# Single substitutions in a nanobody designed against a TetR-type protein

The target was an HTH tetR-type domain-containing protein from Actinomycetes.

Target sequence: MARPRAFDEETAVDQATEVFWRKGYHATSTRDLGEALELNPSSLYRTFGDKHRLFLRALDHYRATESTDGCQRFRNAPPTIDALVEAVTAVALGGDAQAADPAGCFVINTAAELGSTDPEVSRRTETAFDLTRTGLVDLLTRLRDSGELPSEADPAALTDLLFTLILGWRLRARAGHDPKDIRRSIEHATRHLA

Starting nanobody, numbered sequentially along the chain: EVQLVESGGGLVQPGGSLRLSCAASGGLSRLAGVGWFRQAPGKEREFVAAIRLLFGYTAYADSVKGRFTISADNSKNTAYLQMNSLKPEDTAVYYCAKMLLRRPDDWGQGTLVTVSS

In silico complex, binder last:
Amino acid sequence: MARPRAFDEETAVDQATEVFWRKGYHATSTRDLGEALELNPSSLYRTFGDKHRLFLRALDHYRATESTDGCQRFRNAPPTIDALVEAVTAVALGGDAQAADPAGCFVINTAAELGSTDPEVSRRTETAFDLTRTGLVDLLTRLRDSGELPSEADPAALTDLLFTLILGWRLRARAGHDPKDIRRSIEHATRHLA
Amino acid sequence: EVQLVESGGGLVQPGGSLRLSCAASGGLSRLAGVGWFRQAPGKEREFVAAIRLLFGYTAYADSVKGRFTISADNSKNTAYLQMNSLKPEDTAVYYCAKMLLRRPDDWGQGTLVTVSS
């Protein structure tokens, strides 16, 4: 009889998050999860419920760690255009402190796979996206208040634009586009917001 | 329960090398990831490197990329930080930590690295 890792549950959710991040929801089998968590399939479901429930927990775990870090980059950035460029670059390319992950962004990948067909997943991916937008609104508002953007600038509209571009830049990075080309695009967009 | 103990710190000349060890008493296989952080005097603790143990993915701070290499050896229950081309600005107390994605959870005691110019 396989034993669940109940005392190390957060570690098990983290390992499952990595499996789902790499393979996606539909392509991840019960065997894949069992191997990663060192549990047989019946013990895995007794411990965590079904694959769908574990996936939802993985999304929540990712938001609590990775998505929160992205939001804090914007909140911690000083209100200068140079700092905006640097913060957007870090978020779009997966951060300066982390090697490019060939799996891409878990939230974006999940939204593309399940966002139109699974309301519980969609709610979670939108919550994670909202963290990025909240950080952007904060920084752009501070840029306007400091005079780096015109007083008539609309931080909410600029946030929507930059958020949309970040999704595109992350897709380009996932598709293997040259990081220098992506950085040039980021520079152009962020320096010409007004 | 897994406890982390760092070793391998010391005094080294600029341009030199050191290898730090992070021994996981209780088993490295029971961890999702290991990270290295450092704290220079009067500064906040900053990220250096991390490894995801299931698939072997690594991440590095830009300031150390190309000079430092993180690795793990399950047979020795130890993660390593190989530090090459050391600079005076690398002087710090180095800590290893259990990692849940990018979040450090538990810390080792630290090992001092001094790079004298």

All structures and binding effects described here were predicted by computation, and none was measured.

## Step 1: R52H

The short version for R52H: binding was predicted to be far worse. R52, in the binder's CDR2, had formed salt bridges with the target's helical residues D14 and E18 and packed against E18. With histidine, no reliable complex could be modelled. Being shorter and mostly uncharged, histidine probably could not satisfy this acidic patch.

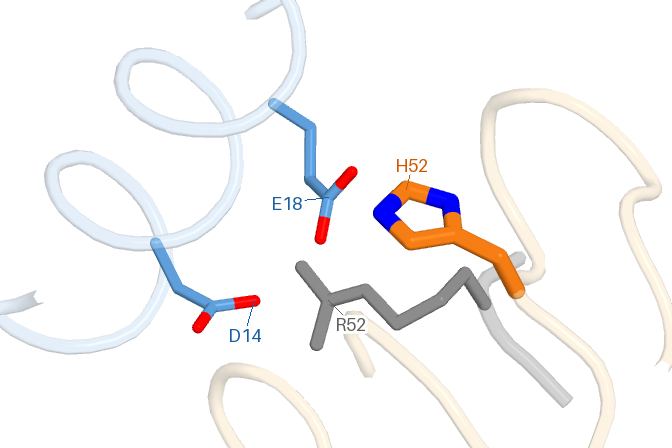
R52H with target residues D14 and E18, showing the old side chain in gray, the new one in orange and the target's residues in blue. Here and below, any dashes link polar atoms that lie close in one sampled model; a bond that most other predictions lack is treated as absent in the text.

## Step 2: A32Q

Predicted affinity following A32Q, with the current lead (still the starting design) as reference, decreased sharply. The binder's A32, in CDR1, had rested against target D14, whereas the glutamine variant found no convincing placement. A space that suited a methyl group may have been too tight for a longer, polar side chain.

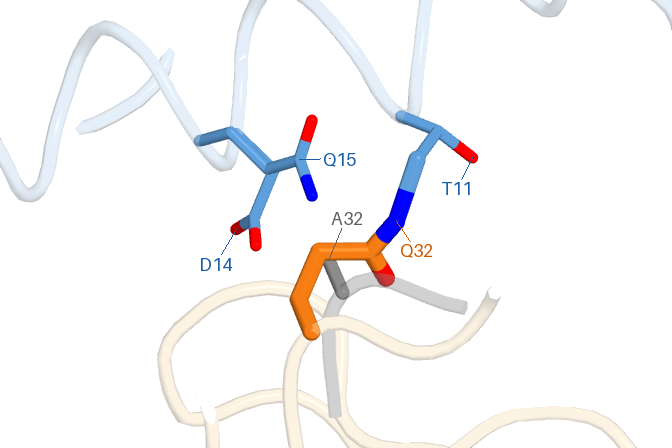
A32Q with target residues T11, D14 and Q15.

## Step 3: L31Y

L31Y was predicted to be a setback. This CDR1 leucine had only grazed the target's T11 and Q15, and tyrosine grazed Q15 alone. Elsewhere, binder K98 gained a hydrogen bond to target T11, while binder A59 lost its packing on target Q98. The ring added bulk without finding a partner, although these small changes did not clearly explain the decline.

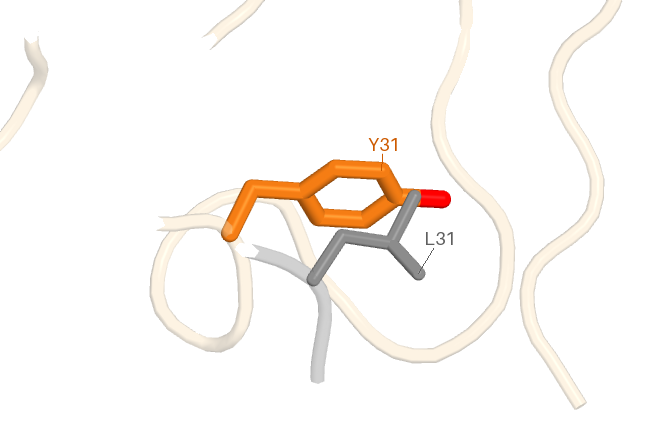
L31Y, with no target residue near enough to be drawn.

## Step 4: L100F

The short version for L100F: worse predicted binding. In the binder's CDR3, L100 had packed against target E10, T11 and D14, and phenylalanine retained only E10 and D14. Binder R103 exchanged its salt bridge with target E10 for a hydrogen bond to the A64 backbone, while binder F47 and R102 gained packing on target D96 and G94, respectively. A rigid aromatic ring may have fitted this acidic surface poorly and nudged its neighbours.

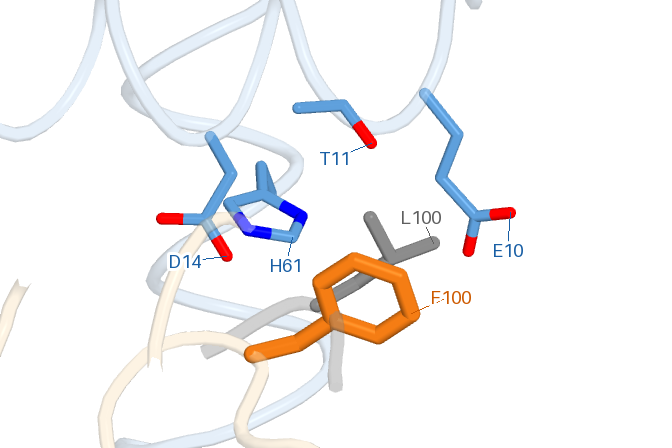
L100F with target residues E10, T11, D14 and H61.

## Step 5: A59S

Relative to the current lead, predicted affinity was about maintained following A59S. The binder's A59, in CDR2, had packed on Q98 in a target loop, and serine made only light contact with Q98 and A99. Serine was apparently small enough to be tolerated, but its hydroxyl gained no hydrogen bond. The substitution was not kept.

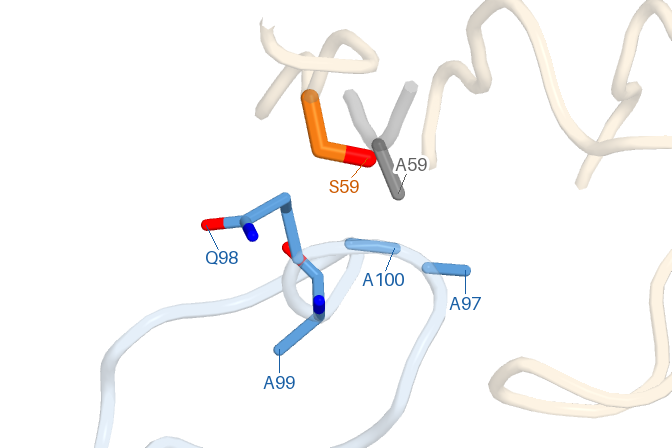
A59S with target residues A97, Q98, A99 and A100.

## Step 6: R103K

R103K was a wash in the predictions and was not adopted. The CDR3 arginine had formed a salt bridge with target E10 and packed on T65. Lysine kept the packing and the positive charge but lost the bridge, while binder L101 gained packing on target T17. This suggested that the bridge to E10 was dispensable.

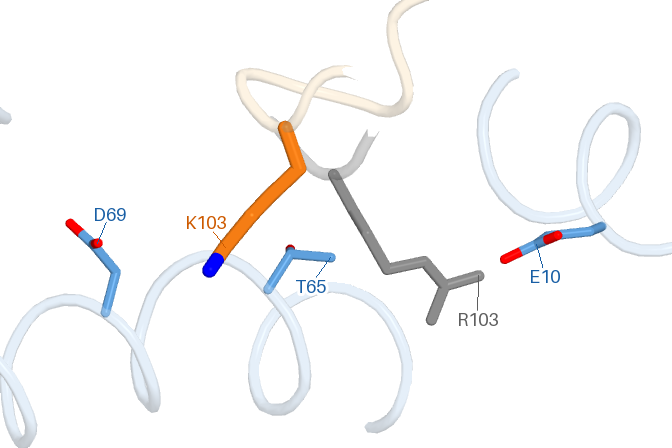
R103K with target residues E10, T65 and D69.

## Step 7: R52K

The short version for R52K: much worse binding was predicted. Lysine preserved the charge with which binder R52 had engaged target D14 and E18, yet it yielded no dependable model of the complex. Taken with R52H, this implied that the site needed more than a positive charge. Arginine's longer reach and flat guanidinium group, which can hydrogen-bond to neighbouring carboxylates at once, probably mattered.

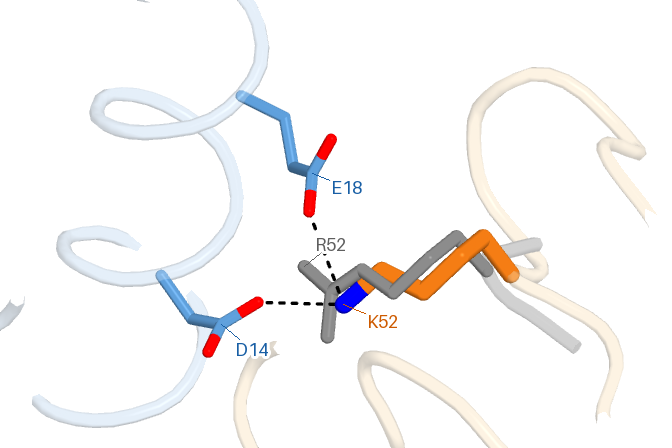
R52K with target residues D14 and E18.

## Step 8: R102G

Computed affinity decreased from that of the current lead following R102G. The binder's R102, in CDR3, had formed salt bridges with target E66 and D69, a backbone hydrogen bond to E66 and a hydrogen bond to Q98. It had also packed on E66 and Q98, though it lay near the like charge of target R73. Glycine merely brushed T65, E66 and Q98, and binder L101 lost its packing on target D14. Removing the side chain altogether may have loosened CDR3 and weakened its hold on E66.

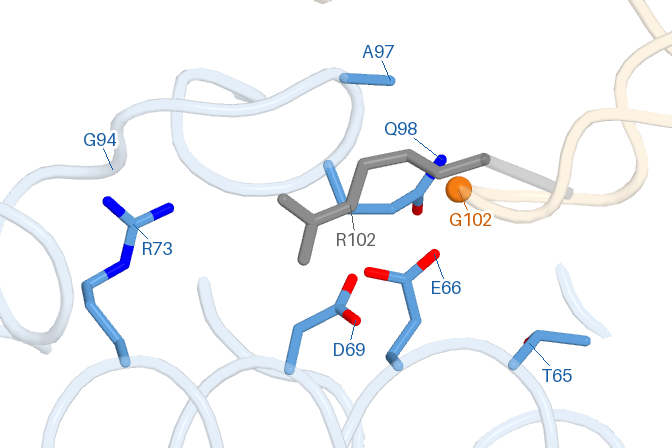
R102G with target residues T65, E66, D69, R73, G94, A97 and Q98.

## Step 9: L101D

L101D was predicted to be a major setback. The binder's L101, in CDR3, had packed against target D14, H61, Y62 and E66, with a backbone hydrogen bond to D14. Aspartate packed on and hydrogen-bonded to H61, but brought a negative charge close to target E10 and D14.

The binder also shifted on the target. Its R52 gained contacts with the target's A100 and D101, while its A32, Y57 and A59 lost packing on target D14, R22 and Q98, respectively. Charge repulsion and the loss of a hydrophobic anchor probably both contributed.

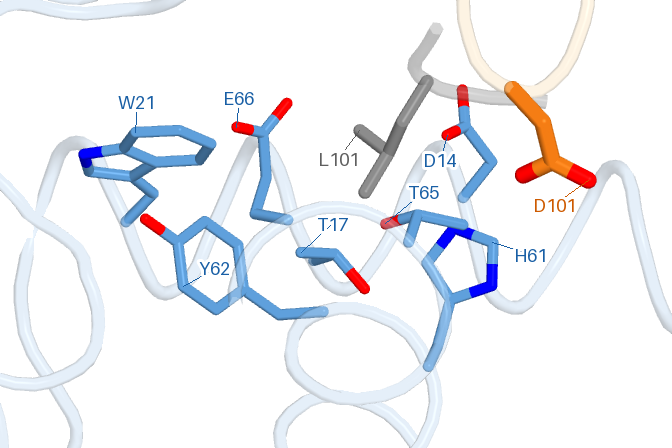
L101D with target residues D14, T17, W21, H61, Y62, T65 and E66.

## Step 10: F55V

The short version for F55V: far poorer predicted binding. The binder's F55, in CDR2, had lain against E18, V19 and R22 on a target helix. With valine, no trustworthy binding arrangement emerged. Valine is also hydrophobic, so the likely problem was that its short, branched side chain could not cover the same surface as the ring.

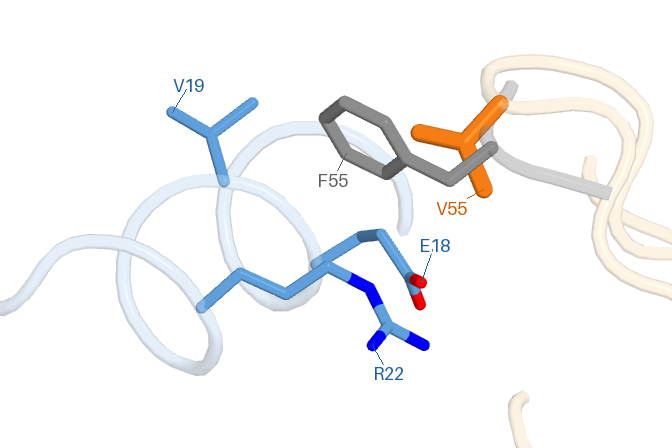
F55V with target residues E18, V19 and R22.

## Step 11: A59G

Predicted affinity increased following A59G, and this variant replaced the starting design as the current lead. The binder's alanine had packed on target Q98, whereas glycine only skimmed target A99 and A100. Binder R52 gained packing on target A100, binder L101 packed on target T17, and binder R102 formed a salt bridge with target D101. Binder Y57 lost its packing on target P102, and binder R103 lost its bridge to target E10.

The benefit therefore seemed indirect. Removing the methyl group may have let the target loop settle more closely against the binder.

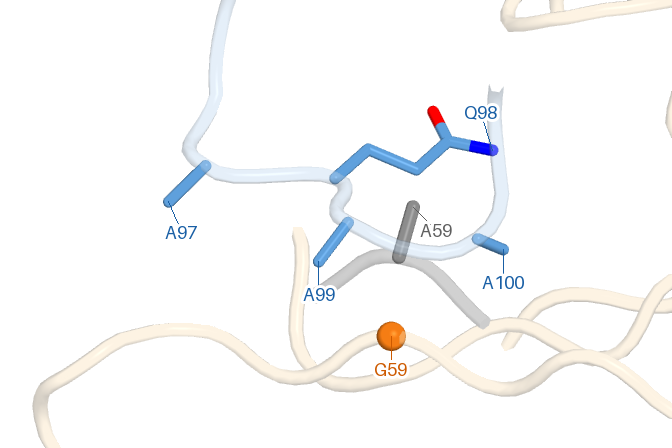
A59G with target residues A97, Q98, A99 and A100.

## Step 12: L100T

L100T was a predicted improvement and joined A59G in the current lead. In the preceding lead, binder L100 had packed on target E10, D14 and H61. Threonine made only glancing contact with D14, H61, T65 and E66, and binder R102 gained packing on target W21. Direct contacts did not account for the gain. Together with L100F, however, the result suggested that a small, polar residue suited these acidic surroundings better than a bulky hydrophobic one.

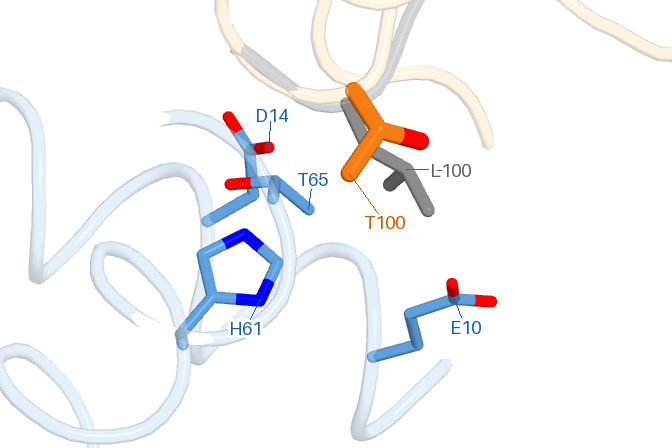
L100T with target residues E10, D14, H61 and T65.

## Step 13: G59L

The short version for G59L: binding was expected to be much worse. The binder's glycine had lightly touched target Q98, A99 and A100, and leucine, despite its size, lightly touched only A99. Binder F47, in the framework, lost its packing on target D96, although binder L101 gained packing on target W21. Leucine probably pushed the target loop aside. This fitted a preference for minimal bulk at position 59, where serine had matched alanine and glycine had surpassed it.

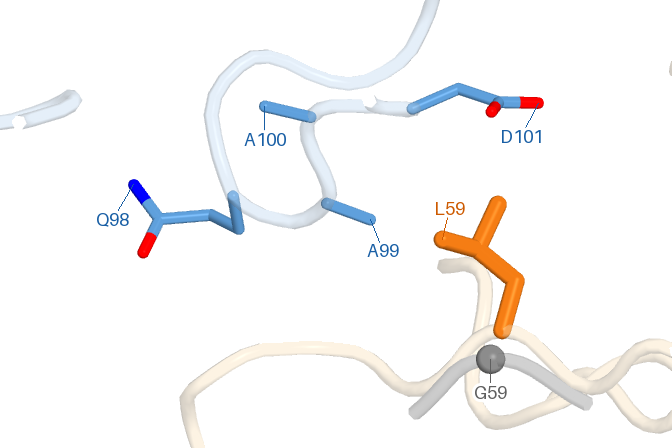
G59L with target residues Q98, A99, A100 and D101.

## Step 14: R102S

Modelled affinity following R102S, with the current lead as reference, increased, and the substitution was carried forward. Binder R102 had by then packed on target W21, E66 and G94, formed salt bridges with E66 and D101, and hydrogen-bonded to the G94 backbone. Serine gave these up but preserved the backbone hydrogen bond to E66, added a side-chain hydrogen bond to it, and packed on target A97 and Q98.

Positive charge thus appeared unnecessary here. Unlike glycine, which had been tested in an earlier lead, serine kept hold of E66, and it may have done so with less crowding than arginine.

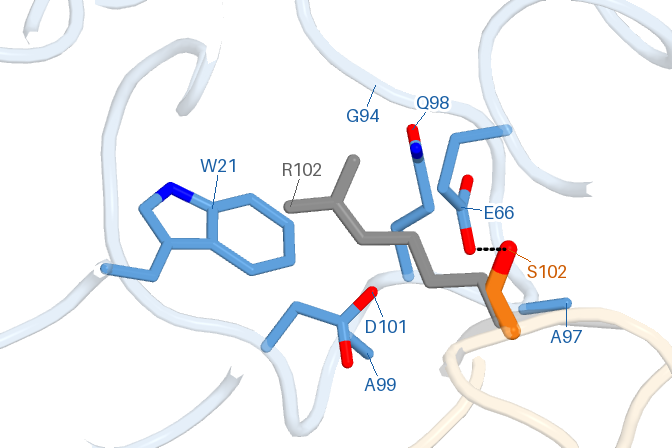
R102S with target residues W21, E66, G94, A97, Q98, A99 and D101.

## Step 15: R30Y

R30Y was a setback in the predictions and was not retained. The binder's R30, in CDR1, had formed a salt bridge with D8 in a target loop and a backbone hydrogen bond to target T11. Tyrosine kept the backbone bond and packed on target A6, but this modest contact probably could not compensate for the lost charge pair.

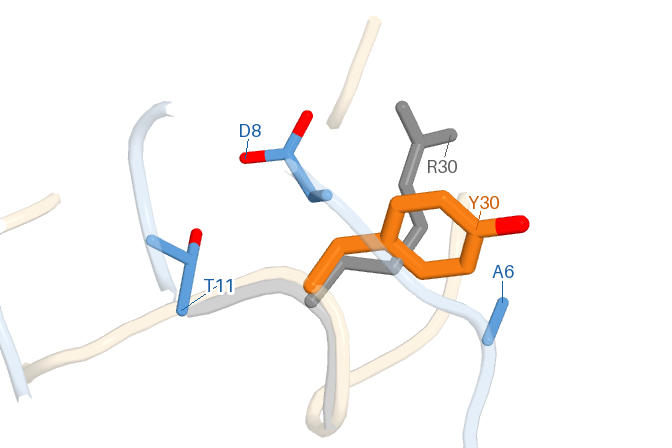
R30Y with target residues A6, D8 and T11.

## The final design

The best design carried A59G, L100T and R102S. It was predicted to bind far better than the starting nanobody, and its interface was modelled with confidence.

Final sequence: EVQLVESGGGLVQPGGSLRLSCAASGGLSRLAGVGWFRQAPGKEREFVAAIRLLFGYTGYADSVKGRFTISADNSKNTAYLQMNSLKPEDTAVYYCAKMTLSRPDDWGQGTLVTVSS

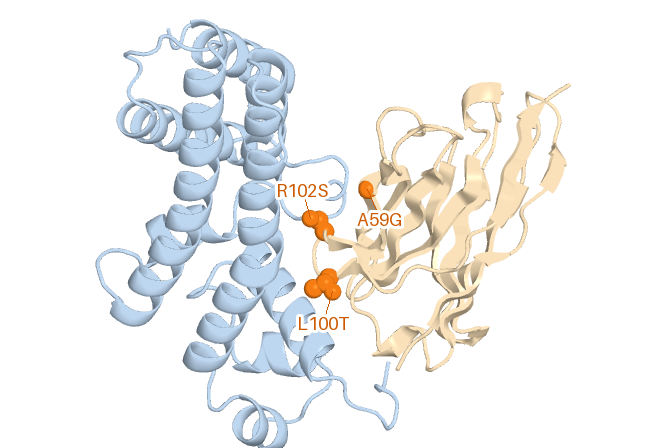
The whole final complex, with the target in pale blue, the binder in pale orange and the side chains that differ from the start as orange spheres.

## What the predictions favored

The predictions favored a binder that met the target's acidic residues with well-placed arginines: R52 against D14 and E18, and R30 against D8. They also favored hydrophobic anchors, with the binder's F55 ring on target V19 and its L101 among target D14, T17, H61, Y62 and E66. Binder F47, L54 and Y57 supplied further packing but were never varied. Binder position 103 accepted either arginine or lysine.

Elsewhere, small residues were preferred: alanine at binder position 32, glycine at 59 beside the target loop, threonine at 100, and a serine at 102 that could hydrogen-bond to target E66.

The predictions argued against replacing binder R52, even with lysine, shrinking F55, or placing a negative charge at 101. They also disfavored added bulk at binder positions 31, 32, 59 and 100, tyrosine at 30 and glycine at 102.